The antibody in this study covers a surface of short strands and loops on a UPF0506 domain-containing protein from Paragonimus. Aromatic side chains sit there among polar and charged ones, near the end of the target's chain.

Target sequence: MMTGCVIFWSVLLLLTVKEARADDCKEVGEICDGTVFNRCCGELRCQRTFTSRGTCRQCIANGYLCGTDSHCCSKNCYFFQCRS

Starting antibody Fv: VH: EVQLVESGGGLVQPGGSLRLSCAASGFTFSDYSMVWVRQAPGKGLEWVAFIYRSGDSTYYADTMKGRFTISRDNSKNTLYLQMNSLRAEDTAVYYCTRDDYDTSSFDVWGQGTLVTVSS VL: DIQMTQSPSSLSASVGDRVTITCSASSSVKEVYWYQQKPGKSPKPWIYRTSNLQSGVPSRFSGSGSGTDFTLTISSLQPEDFATYYCQHGSSKGVTFGQGTKVEIK

Predicted starting complex, target first:
């Protein structure tokens, strides 16, 4: 019963998360936190005000944390922040 | 007038600890990432640490090897550097500086505070 | 880690001379930044993104370069240009300064 219930709920959770992610991803200006439940839709980027919290944007503005050039509006990730 | 003023430098023995402070005024401190840079007597500039404007993301030069901790208190407009396990090679003038993301330059510097690590 | 090597370490020149300082990176970098430091003073930002003068920097200064080789040039050296000049590069690993070039007036 425990093993069967765990497998059933795991499959249902996966299906629910897939459907919820399609319906519940965060739009521009909504809060993101790096979890699947608060991820930005599509190619939107989480512009972080704190390490684990931000708002979804088309691209990351100058002065916000980055790890990759392509995520920045400027296409320049320099010394830990997006920059012109 | 935009100003940074370092304090807390002095003479300390090897293996000792020291905490530096940097008081900021004339600008919105919480809008800026902050940096410590040091300069050994007669030598060049060396980056020490970076702290994001929110205070919760920090980065360090490899040469510090976990001995230094950068922190900030945005309610007090103050930047800190906790230095532990000090060595003779840590002897330097320590500058706090403001990171200007528009020009990607360190645009405002304090006058520095001297740390001397000697027996 | 990328190292920045400046050349020369020091130079002496006359007022009016053209002065060129070089900065060589150990591998290709996108851009460099220059700082001026006078004795007993804190550094000042001088040139950003290789070639852009900071506000208040005289037009006799210029910056250029790409890849691994960058220069700061003073077209006509003036007495107030007596200082040490540092190049700097930043990356996801931090910031590295060159060792500095001290400019002295003959």
């Amino acid at each position: 019963m425990m093993t069967g219930c765990v497998i059933f709920w795991s499959v249902l959770l996966l299906l629910t998360v897939k459907e919820a992610r399609a319906d519940d991803c965060k739009e521009v200006g909504e809060i993101c936190d790096g979890t699947v439940f608060n991820r930005c839709c599509g190619e939107l980027r989480c512009q972080r005000t704190f390490t684990s919290r931000g708002t979804c944007r088309q691209c990351i503005a100058n002065g916000y944390l980055c790890g990759t050039d392509s995520h920045c509006c400027s296409k320049n990730c320099y010394f830990f922040q997006c920059r012109s | 007038e935009v100003q940074l003023v370092e304090s807390g430098g002095g003479l300390v023995q090897p293996g000792g600890s020291l905490r530096l402070s940097c008081a900021a005024s004339g600008f919105t401190f919480s809008d800026y990432s902050m940096v410590w840079v040091r300069q050994a007597p007669g030598k060049g500039l060396e980056w020490v640490a970076f702290i994001y404007r929110s205070g919760d993301s920090t980065y360090y030069a490899d040469t510090m090897k976990g001995r230094f901790t950068i922190s900030r208190d945005n309610s007090k407009n103050t930047l800190y550097l906790q230095m532990n396990s000090l060595r003779a090679e840590d002897t330097a003038v320590y500058y706090c500086t403001r990171d200007d993301y528009d020009t990607s330059s360190f645009d405002v510097w304090g006058q520095g505070t001297l740390v001397t690590v000697s027996s | 880690d990328i190292q920045m090597t400046q050349s020369p370490s020091s130079l002496s020149a006359s007022v009016g001379d053209r002065v060129t300082i070089t900065c060589s990176a150990s591998s290709s970098v996108k851009e460099v930044y220059w700082y001026q430091q006078k004795p007993g003073k804190s550094p000042k930002p001088w040139i950003y993104r290789t070639s852009n003068l900071q506000s208040g920097v005289p037009s006799r200064f210029s910056g250029s370069g790409s890849g691994t080789d960058f220069t700061l040039t003073i077209s006509s050296l003036q007495p107030e240009d007596f200082a040490t000049y540092y190049c700097q590069h930043g990356s996801s690993k931090g910031v590295t300064f060159g060792q500095g070039t001290k400019v002295e007036i003959k």

Every structure and binding outcome here is computed, and none is measured. H: and L: mark the antibody's heavy and light chains, each numbered sequentially, while target residues have no prefix. Each variant is built on, and compared with, the best design so far.

What do F to L at position H:50 and G to D at L:94 do?

Prediction: Affinity holds steady. The leucine, in CDR-H2, keeps hydrophobic contact with F79 and F80 but loses Q81, while L:94 stays peripheral. The starting design remains the base.

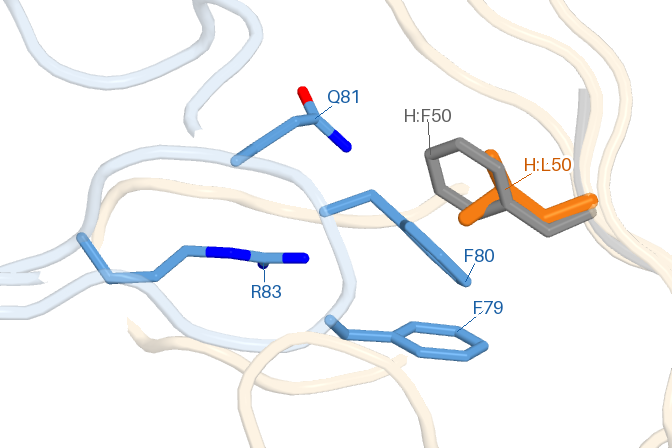
F to L at H:50 near F79, F80 and Q81, with the old side chain gray, the new one orange and the target blue. The close-ups each come from a single predicted structure, whose polar contacts are dashed; the text goes by what most predictions agree on, which may be fewer bonds.

How about D to G at position H:100 with K to M at L:30?

Prediction: Binding weakens, and the complex cannot be modelled reliably. H:D100 only grazes R83, but L:K30 hydrogen-bonds to N76, which methionine's side chain is poorly suited to do. Either mutation could be responsible.

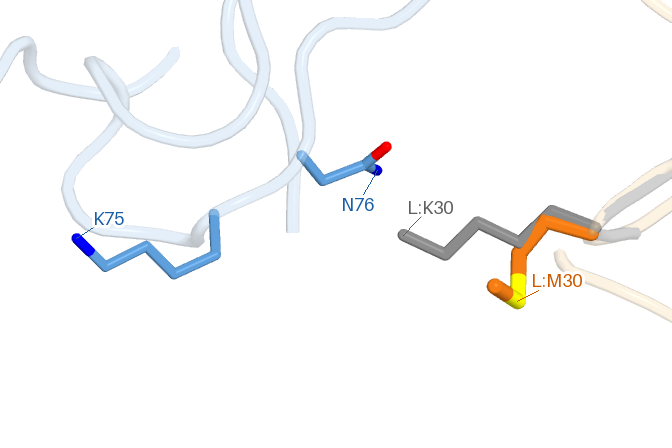
K to M at L:30 near K75 and N76, overlaid on the earlier pose.

What follows from S to F at position H:54 and S to T at L:92?

Prediction: Affinity barely moves. The new ring adds T49 to the existing contact with F50, but neighbouring H:R53 and H:D56 lose hydrogen bonds, perhaps cancelling the gain. L:92 remains marginal.

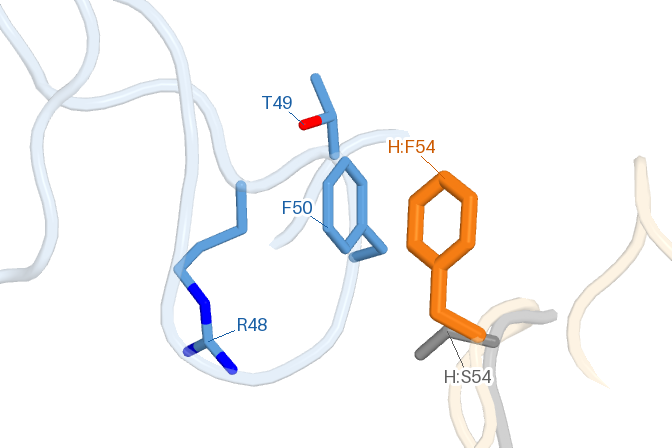
S to F at H:54 beside R48, T49 and F50.

And D to T at position H:56 with Y to V at H:59?

Prediction: Affinity falls, with no trustworthy pose. In the starting design, H:D56 hydrogen-bonds to T51 and H:Y59 rests against F80. Valine may be too short to replace that ring, though its effect is not isolated.

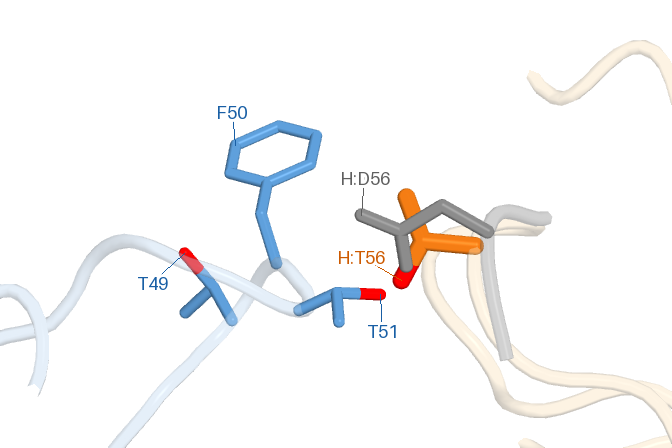
D to T at H:56 beside T49, F50 and T51.

What happens with Y to A at position H:52 and Y to H at H:101?

Prediction: The variant binds more weakly, and its placement is uncertain. H:Y52 lies against Y64, L65 and Q81 and hydrogen-bonds to R48's backbone, a reach alanine cannot match. Changing H:Y101, which meets N62 and G63, may also contribute.

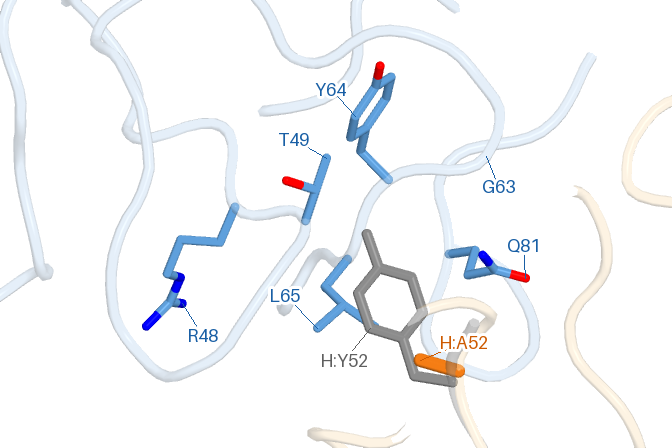
Y to A at H:52 among R48, Y64, L65 and Q81.

Where do S to Y at position H:57 and R to Q at L:49 lead?

Prediction: Binding is about the same. Tyrosine trades serine's hydrogen bond to T51 and contact with L65 for packing against T51 and F80. Glutamine preserves the bond to S84's backbone, suggesting that this bond needs no positive charge.

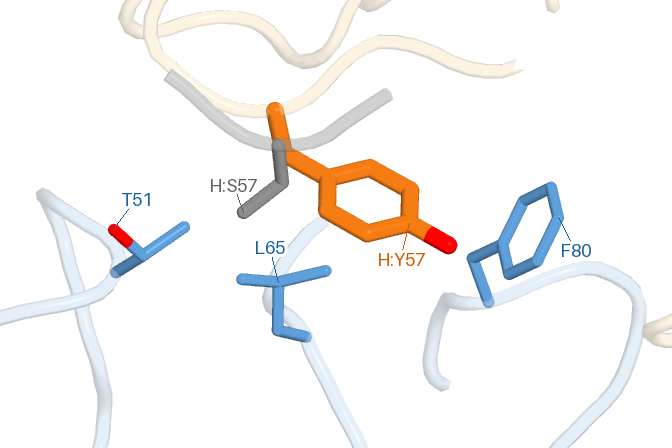
S to Y at H:57 near T51, L65 and F80.

What about S to A at position H:57 with E to F at L:31?

Prediction: Affinity rises sharply. Alanine keeps the L65 contact but gives up the hydrogen bond to T51, and L:31 only brushes the target before and after. These contacts do not explain the gain, although removing a negative charge and adding nonpolar surface might matter. Both mutations carry forward.

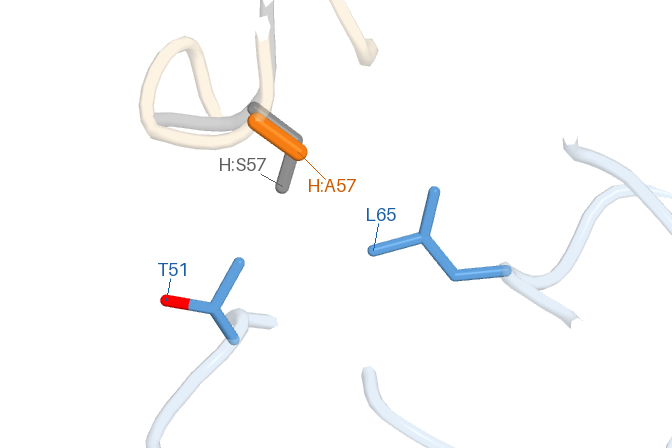
S to A at H:57 beside T51 and L65.

How do Y to R at position H:52 and S to N at H:54 fare?

Prediction: Binding is far weaker, and no dependable pose emerges. Arginine puts a flexible, charged chain where a ring lies against Y64 and L65, while asparagine alters the contact with F50. Both variants replacing H:Y52 lose ground, suggesting that its ring matters, but each includes another mutation.

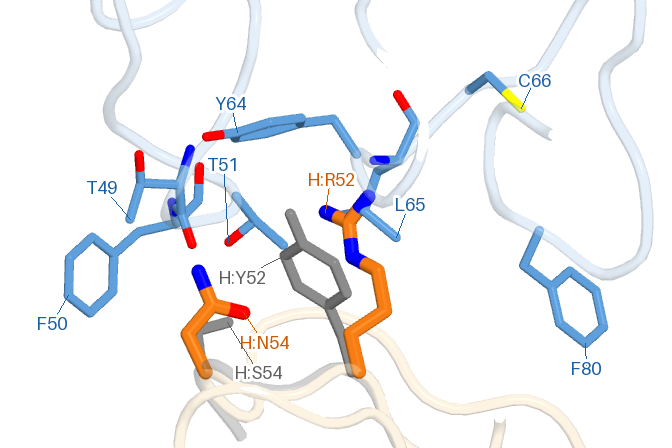
Y to R at H:52 and S to N at H:54 near F50, Y64 and L65, overlaid on the earlier pose.

What comes of D to G at position H:56 and Y to L at H:101?

Prediction: The antibody binds more tightly. Glycine loses aspartate's packing against F50 and T51 but hydrogen-bonds to T51 through its backbone. In CDR-H3, leucine leaves N62, keeps G63 and reaches Q81 and R83. H:Y52 also shifts its hydrogen bond from R48's backbone to G63's. This becomes the best design so far, with the credit undivided between the mutations.

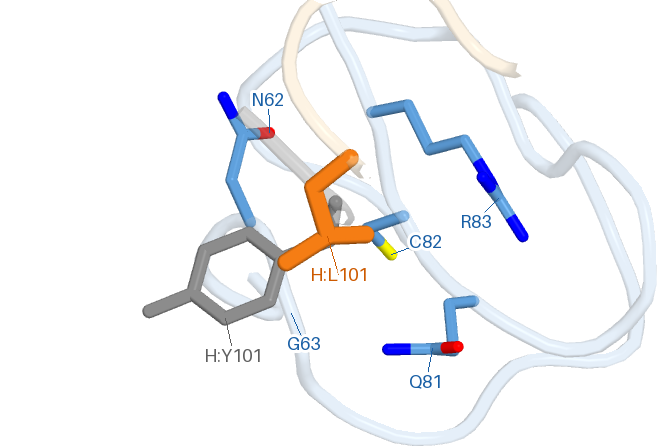
Y to L at H:101 near G63, Q81 and R83.

What if G goes to S at position H:56 and L to Y at H:101?

Prediction: Affinity drops. Serine touches T51 without glycine's backbone hydrogen bonds, and the restored tyrosine regains N62 but loses Q81. Glycine's flexibility may help the loop settle against T51, or leucine may simply fit better. Both are retained.

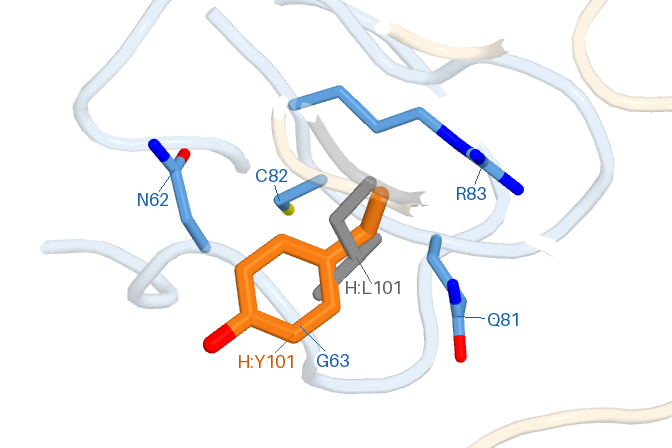
L to Y at H:101 near N62, G63, Q81 and R83.

What is the effect of F to R at position H:50 and R to T at L:49?

Prediction: Affinity falls steeply, leaving the binding arrangement unresolved. L:R49 by now scarcely reaches S84, whereas H:F50 sits against F79, F80 and Q81. A charge in this hydrophobic patch, where leucine was tolerated, is the likelier culprit.

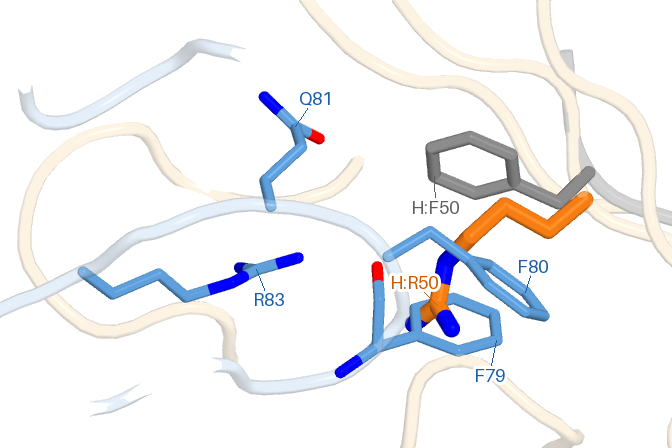
F to R at H:50 near F79, F80 and Q81, overlaid on the earlier pose.

How does the target respond to R to E at position H:53 and K to D at L:30?

Prediction: The variant binds much more weakly. H:53 loses its hydrogen bond to G63's backbone. L:K30, which now forms a salt bridge with D69 as well as bonding to N76, gives way to an aspartate with no stable contact. Repulsion from D69 plausibly adds to the cost.

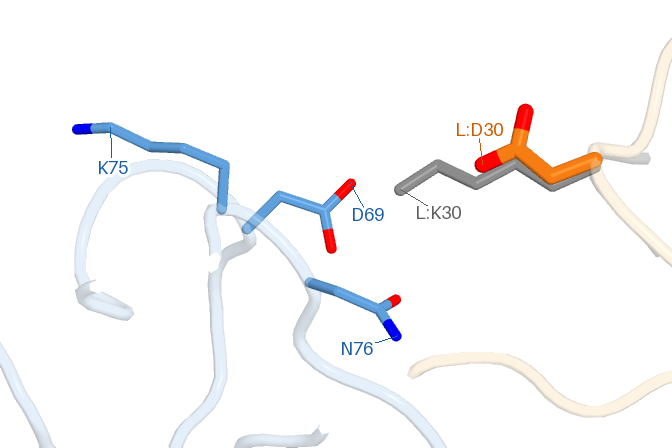
K to D at L:30 near D69, K75 and N76.

What about S to M at position H:104 and G to W at L:90?

Prediction: Affinity drops sharply, and the pose is too uncertain to interpret. Both original residues are small and meet Y78, serine by packing and glycine by a backbone hydrogen bond. Larger side chains probably crowd that ring.

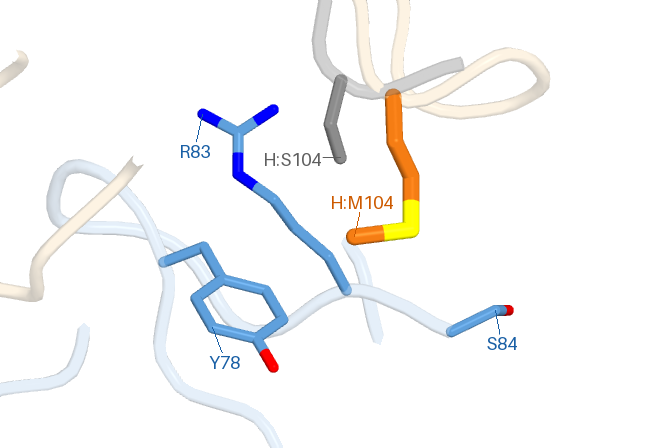
S to M at H:104 near Y78, R83 and S84.

What do R to Q at position H:53 and A to W at H:57 bring?

Prediction: Binding weakens greatly. Tryptophan reaches widely, from R48 through S52, yet H:S54 and H:G56 lose their hydrogen bonds to T49 and T51. Glutamine bonds to Q81 instead of G63's backbone. More contact need not mean a better fit, but since tyrosine was tolerated at H:57 earlier, losing H:R53 may matter as much as the bulk.

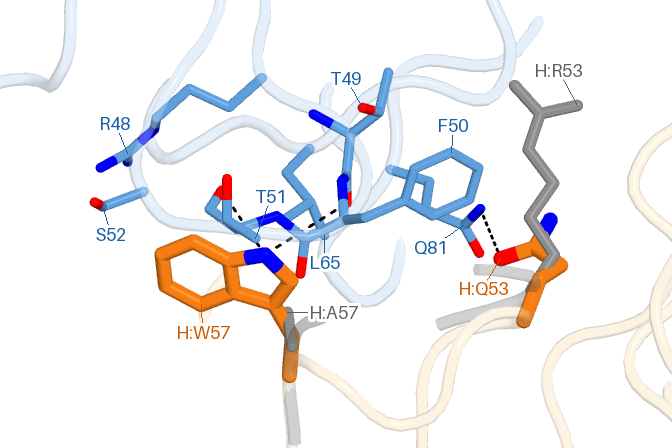
A to W at H:57 and R to Q at H:53 near T49, T51, L65 and Q81.

And F to Y at position H:50 with K to H at L:93?

Prediction: Affinity declines. Tyrosine keeps F79 and F80 and adds a hydrogen bond to Q81, while L:93 still only skims F80. The contacts offer no clear explanation, though burying a hydroxyl can cost more than its bond repays.

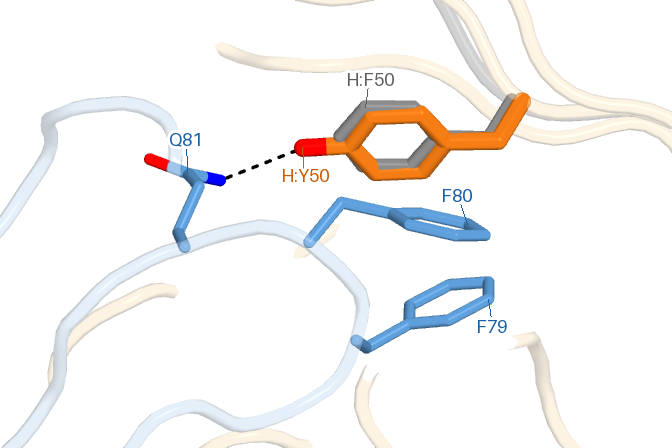
F to Y at H:50 beside F79, F80 and Q81.

What happens when Y becomes F at positions H:59 and L:33?

Prediction: Affinity is essentially unchanged, and the best design so far stands. The rings still lie against F80 and Y78 respectively, so their hydroxyls appear dispensable.

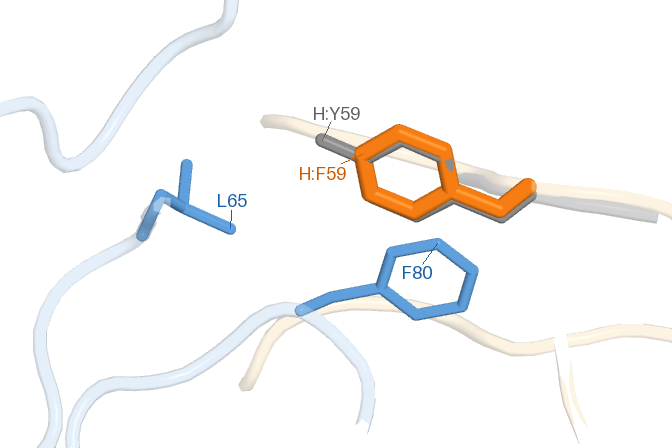
Y to F at H:59 near L65 and F80.

The best design overall carries H:G56, H:A57, H:L101 and L:F31. It is predicted to bind far more tightly than the starting antibody, with moderate confidence in the modelled interface.

Final sequence: VH: EVQLVESGGGLVQPGGSLRLSCAASGFTFSDYSMVWVRQAPGKGLEWVAFIYRSGGATYYADTMKGRFTISRDNSKNTLYLQMNSLRAEDTAVYYCTRDDLDTSSFDVWGQGTLVTVSS VL: DIQMTQSPSSLSASVGDRVTITCSASSSVKFVYWYQQKPGKSPKPWIYRTSNLQSGVPSRFSGSGSGTDFTLTISSLQPEDFATYYCQHGSSKGVTFGQGTKVEIK

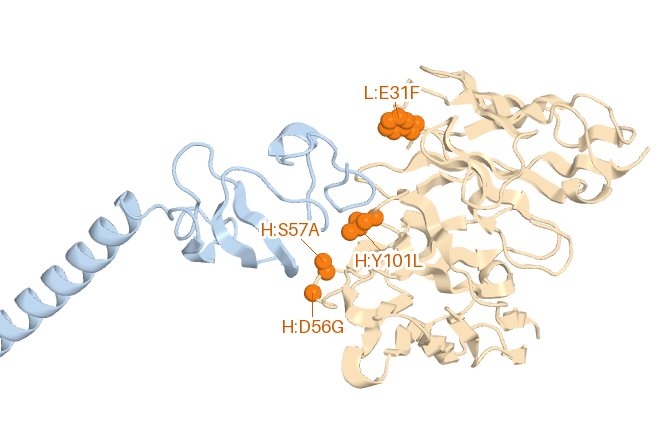
The final complex, with the target pale blue, the antibody pale orange and side chains that differ from the start as orange spheres.

For this target, the predictions favor a hydrophobic cradle around F79 and F80, formed by H:V35, H:W47, H:F50, H:Y59, H:F106 and L:V95. Y78 appears to want a ring at L:33 and small neighbours at H:104 and L:90, while H:Y52 covers Y64 and L65. Around these, the predictions favor complementary polar partners: L:K30 for D69 and N76, H:R53 for G63's backbone and H:D99 for R83.

The favored pairings are alanine at H:57 with phenylalanine at L:31, and glycine at H:56 with leucine at H:101. Because mutations came in pairs, individual roles remain inferences. The predictions argue against charge or a hydroxyl at H:50, losing the H:52 ring, acidic residues at H:53 and L:30, and added bulk beside Y78.